Designing a nanobody against a LOB domain protein

A helical surface that mixes greasy side chains with acidic and polar ones poses an awkward chemical problem: a binder must cover the nonpolar parts without burying a charge that has no partner. That was the task for a 119-residue nanobody directed at a LOB domain-containing protein from the fabid plants. All structures here were computed, and every change in binding is a prediction, with no experiment behind it.

Target sequence: MSSGRCAACKYLRRKCPSDCIFSPYFPSNNPQRFAYVHKIYGANNVGKILKQVPVYLRTEAANSMHFEAQCRMEDKIVIS

Starting nanobody: EVQLVESGGGVVQPGGSLRLSCAASGSTIRFSVLAWYRQAPGKQRELVALIRQFGDTDSADSVKGRFTISRVNAKDTVYLQMNSLRPEDTALYYCYMLRVGRLRPYQYWGQGTLVTVSS

Backbone model:
């Protein structure tokens, strides 16, 4: 699905494999989501974290990383 | 050491209500996703309800409108209000916490609290 690369593969400037660990969680219609997460965690760590989480919880792990990254980038709700 | 301790389970008649509590120790819940799962005899564990860091929630279709998950971060406690209980809600209910650290996820499970709905 080269024309439909996920946001992560577009950001990383690579082809999106059919079993891409990022594709289900970083759709191309929200590029800012991956940009935030990449800046705080790095693509390597994002991939490793997702692989350590059971598949049925990976959406929640990605959402948690996005939440933490948004907070840290925007510096609006980071408390103690 | 992070621990999750559930309470509030018991035996109740159909149509009744119960409120489950899950108290976390060893970690604040502020940055975590919290959830309730359940496992009925002979079935796989299933997600019942989930609450995110900003308080937004999701619930299984089978419990929508009847169960409400909530969190009180100041008490490090998550709740499941269960109304209009049915026999098919009989299960062991588990508290679950996901905290994603910088380099790895941390997942915690409680011991479970038994809910029995029978006439």

Residues are numbered sequentially along each chain, with no antibody numbering scheme. In each round, a script mutated the best design so far, called the reference.

Round 1. V33N in CDR1 and R104Y in CDR3 were together strongly disfavored by the calculation. The nanobody's V33 had only grazed target E60 and S64, and its R104 had lain lightly against target I49 and Q52. The variant could not be placed reliably on the target, and such faint contacts did not explain the loss.

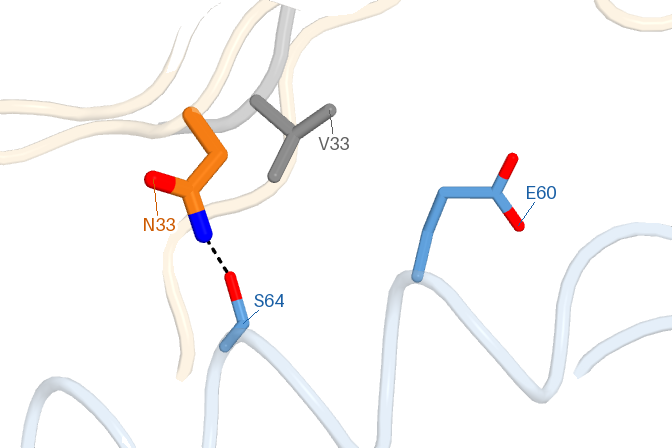
V33N beside target E60 and S64, with the old side chain gray, the new one orange and target residues blue. These views use one predicted model apiece and draw its polar contacts as dashes; the text follows the consensus of the predictions, so the two can differ.

Round 2. G101A and P105A, both in CDR3, reduced predicted binding. G101 had brushed target Y41 and I49, while P105 had rested on target I49, Q52 and V53. No dependable complex emerged. Glycine and proline both shape a backbone, so either replacement could have disturbed the loop.

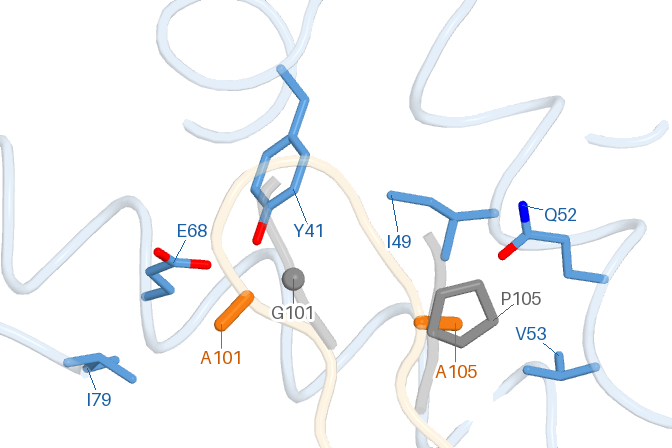
P105A and G101A with target Y41, I49, Q52, V53, E68 and I79.

Round 3. With R102L in CDR3, predicted binding was essentially unchanged. The arginine had sat near the like charge of target R72, whereas leucine lay against R72 and Y41. Trading repulsion for nonpolar contact sounds helpful, but it brought no clear gain, and the reference kept its arginine.

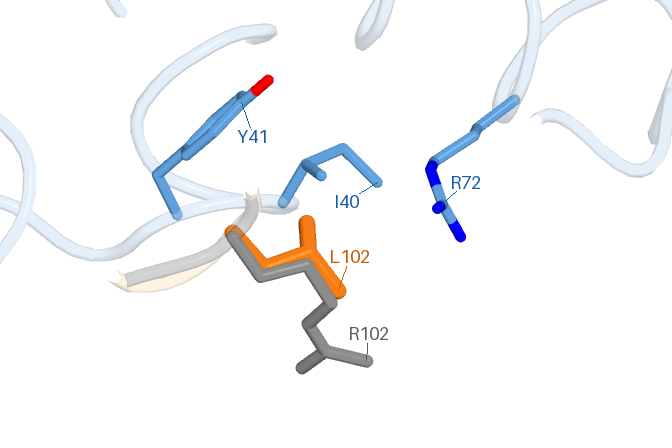
R102L with target I40, Y41 and R72.

Round 4. The predicted effect of L50Y in CDR2 was negative. Leucine had leaned against target E60, and with tyrosine the binding geometry became uncertain. A rigid aromatic ring may have been too bulky for that space.

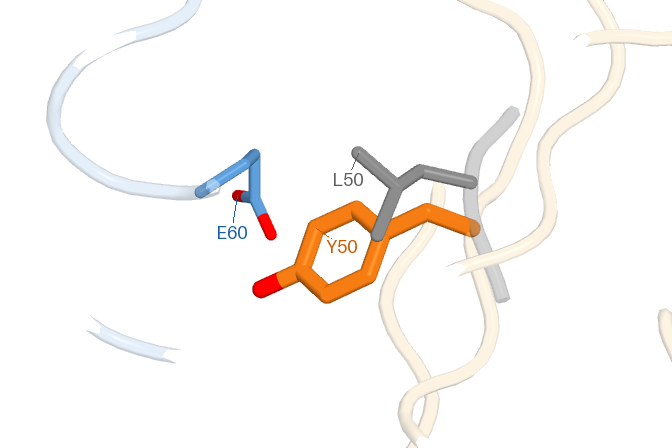
L50Y next to target E60.

Round 5. G101S was disfavored. Glycine's contact with target Y41 and I49 had been marginal, and the serine variant had no convincing placement. This CDR3 position may have needed a backbone bend that glycine adopts more easily than other residues.

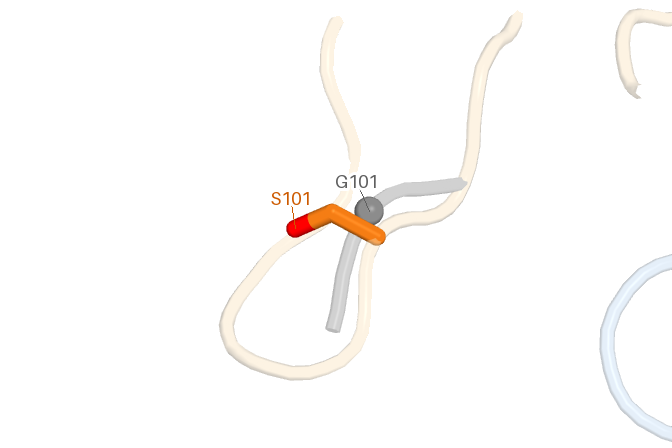
G101S, with no target residue close enough to be drawn.

Round 6. Predicted binding fell sharply with L50G. The mutation deleted the side chain that had met target E60, and the model no longer settled on a complex. With both a larger and a smaller residue faring worse, leucine's size and shape seemed to matter.

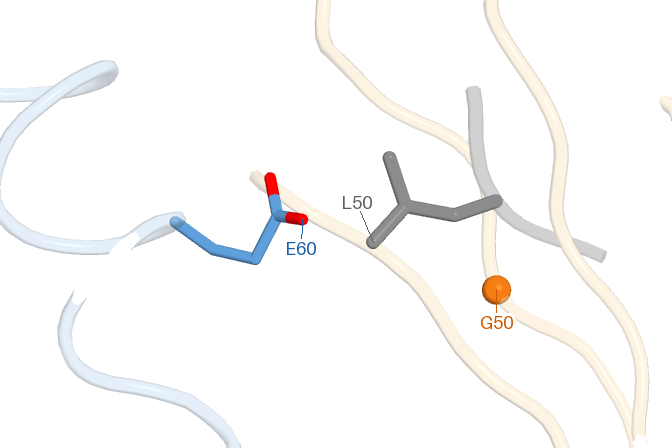
L50G next to target E60.

Round 7. L98P in CDR3 had a large negative predicted effect. Leucine had made only glancing contact with target A61, too little to account for the result, and the variant's position was unresolved. Proline lacks a backbone NH and restricts rotation, so it may have distorted the base of the loop.

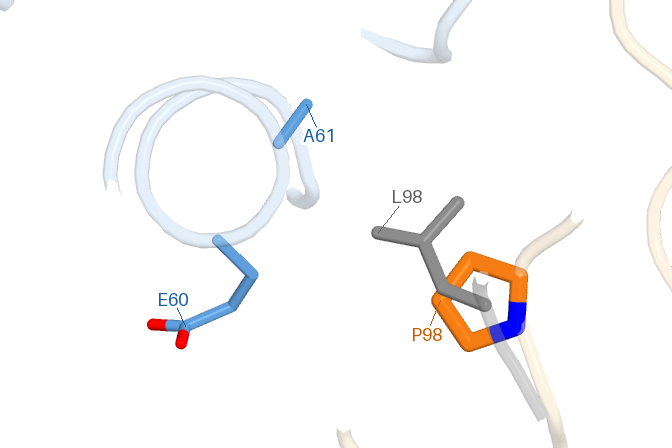
L98P laid onto the earlier design's pose, with target E60 and A61.

Round 8. P105A on its own reduced predicted binding. The proline ring had covered target I49, Q52 and V53, and alanine yielded no trustworthy arrangement. This mutation was therefore unfavorable even without G101A, probably because alanine offered less nonpolar surface and less rigidity.

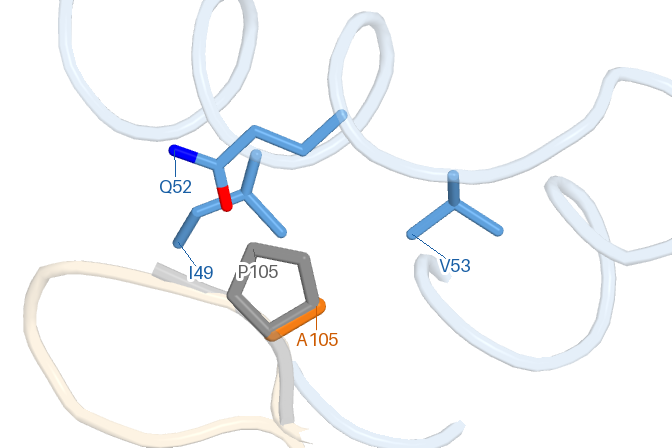
P105A with target I49, Q52 and V53.

Round 9. The calculation strongly disfavored Q53P in CDR2 combined with R102G in CDR3. Q53 had formed a hydrogen bond with target S64, and R102 had been close to target R72. The pair removed that bonding side chain, stiffened one loop and loosened another. Without a credible complex, their separate effects could not be read.

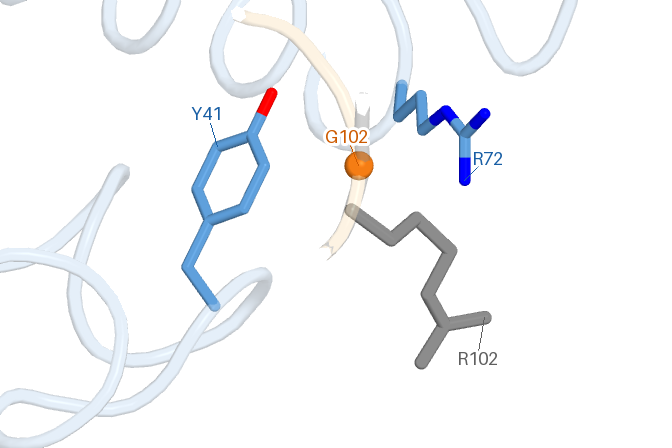
R102G with target Y41 and R72.

Round 10. F31M in CDR1 together with L50E in CDR2 greatly reduced predicted binding. F31 had skimmed target F67, and L50 had lain against target E60. The variant had no well-defined position. Placing a glutamate beside another glutamate was a plausible cause, although the loss of the aromatic ring could also have contributed.

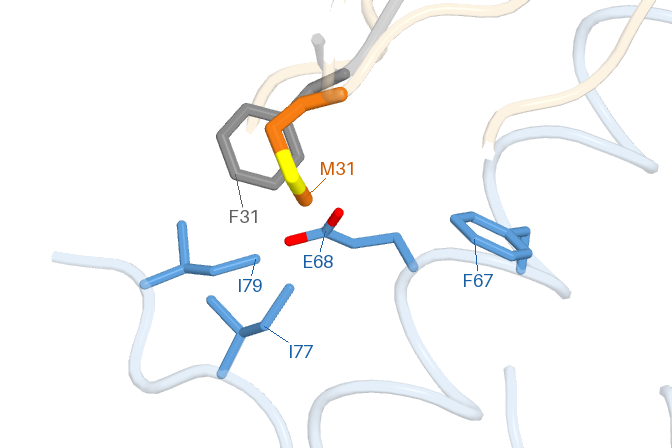
F31M with target F67, E68, I77 and I79.

Round 11. For P105G, the predicted effect was negative. Glycine left no side chain to meet target I49, Q52 and V53, and the docking became doubtful. As with alanine, the result suggested that proline's ring supplied useful contact, loop stiffness or both.

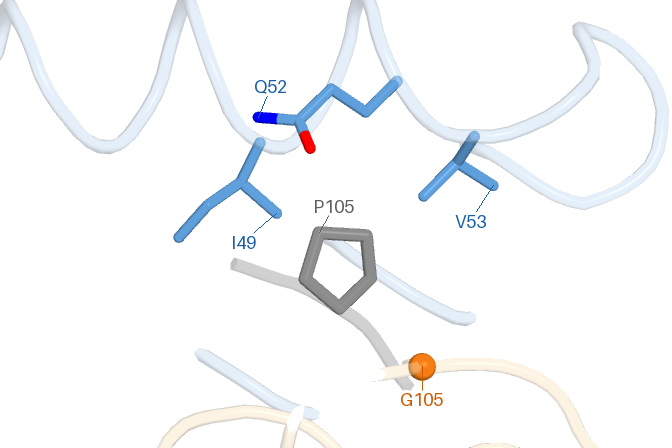
P105G laid onto the earlier design's pose, with target I49, Q52 and V53.

Round 12. V100I in CDR3 improved predicted binding. Valine had nestled among target I49, A61, S64 and M65; isoleucine kept the nonpolar partners but no longer pressed on S64. Elsewhere, the nanobody's F31 gained contact with target E68 and C71, and its Q53 settled against S64. The extra carbon probably filled the hydrophobic patch better and adjusted how the nanobody sat. This variant became the reference.

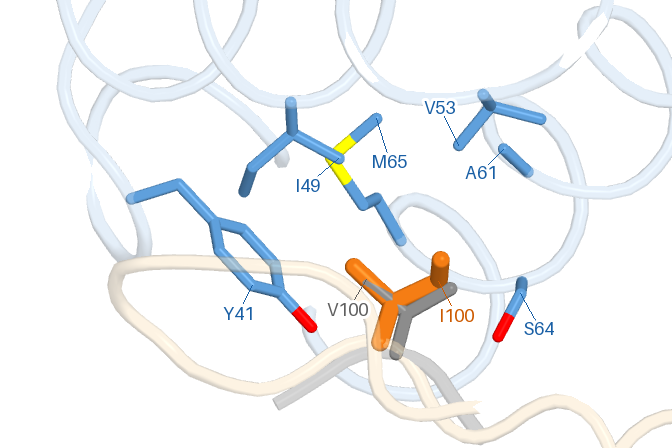
V100I with target Y41, I49, V53, A61, S64 and M65.

Round 13. Q53P and D56G, both in CDR2, were favored by the calculation. Proline gave up glutamine's hydrogen bond to target S64 but stayed against S64 and F67. Position 56 had no consistent target contact before or after, so the contacts did not explain the gain, and neither mutation could be credited alone. Q53P had fared differently in round 9, which cast suspicion on R102G, although the background had also changed. Both mutations joined V100I in the reference.

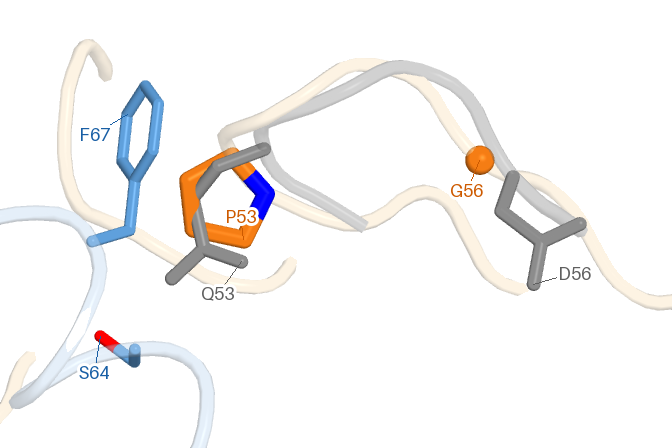
Q53P and D56G with target S64 and F67.

Round 14. The predicted effect of F31H in CDR1 with R99N in CDR3 was strongly negative. In the reference, F31 lay against target F67, E68 and C71, its backbone hydrogen-bonded to S64, while R99 formed a salt bridge with target E68. The variant's placement was unreliable. A more polar ring, the lost positive charge or both could have been responsible.

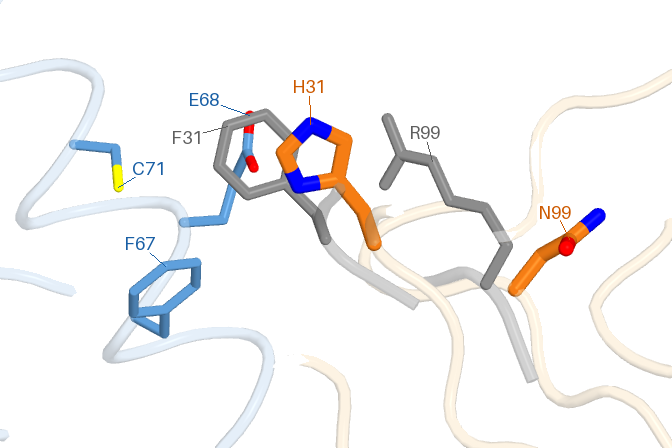
F31H and R99N with target F67, E68 and C71.

Round 15. R102I reduced predicted binding. In this reference, the arginine donated a hydrogen bond to the backbone of target I40, despite its closeness to target R72. Isoleucine instead touched target Y41 and I79, which perhaps did not repay the lost bond. Leucine had been neutral in an earlier background, so neither nonpolar replacement offered an advantage.

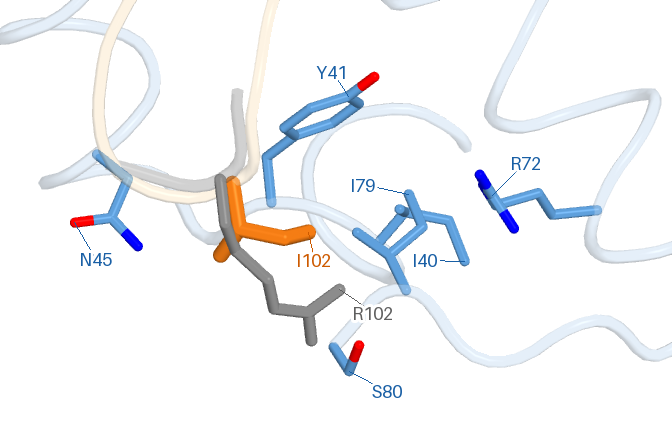
R102I with target I40, Y41, N45, R72, I79 and S80.

Round 16. Predicted binding improved with F54W in CDR2. Phenylalanine had rested on target F67, and tryptophan kept that contact while reaching N63. The broader ring probably covered more of the helix, enough to offset the loss of the hydrogen bond between the nanobody's F31 backbone and target S64. The mutation was carried forward.

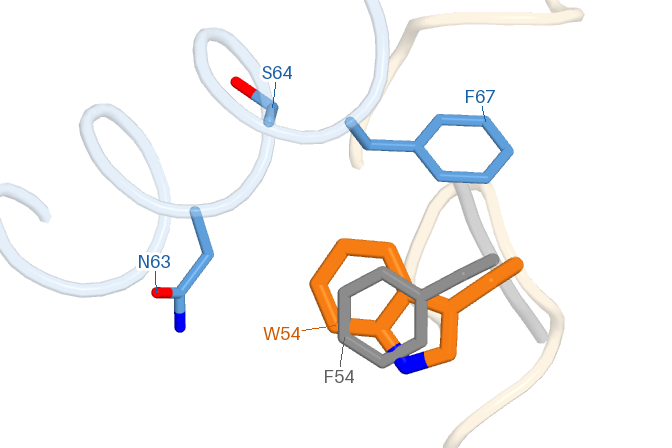
F54W with target N63, S64 and F67.

The best design overall carried Q53P, F54W, D56G and V100I. Its predicted binding was far better than that of the start, and its interface was modelled with confidence.

Final nanobody: EVQLVESGGGVVQPGGSLRLSCAASGSTIRFSVLAWYRQAPGKQRELVALIRPWGGTDSADSVKGRFTISRVNAKDTVYLQMNSLRPEDTALYYCYMLRIGRLRPYQYWGQGTLVTVSS

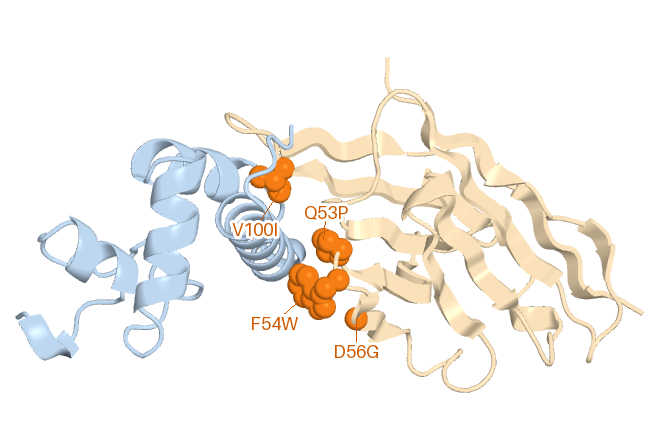
The final complex, with the target pale blue, the nanobody pale orange and side chains that differ from the start as orange spheres.

For this target, the predictions favored close nonpolar cover of two patches. The one formed by target I49, A61 and M65 preferred isoleucine to valine at nanobody position 100, flanked by the nanobody's L98 on A61 and P105 on I49, Q52 and V53. The other, around target F67, suited rings: the nanobody's F31, P53 and especially a large aromatic at 54. The proline at 53 was favored only in company with D56G.

Around these patches, the final model paired the nanobody's R52 with target E60 and its R30 with target D75. The nanobody's L50 also lay against E60, its Y96 against target L57 and its Q107 against target P54. Of these supporting positions, only 50 was varied, and leucine was preferred.

The calculations argued against much larger or smaller residues at nanobody position 50, proline at 98, and replacing G101 or P105. More tentatively, since these mutations came in pairs, they discouraged an acid facing target E60 and changes to the nanobody's F31, V33, R99 or R104. Removing the charge at 102 earned nothing. What they favored most clearly was modestly enlarging nonpolar side chains that already faced a hydrophobic patch, while preserving the residues likely to shape CDR3.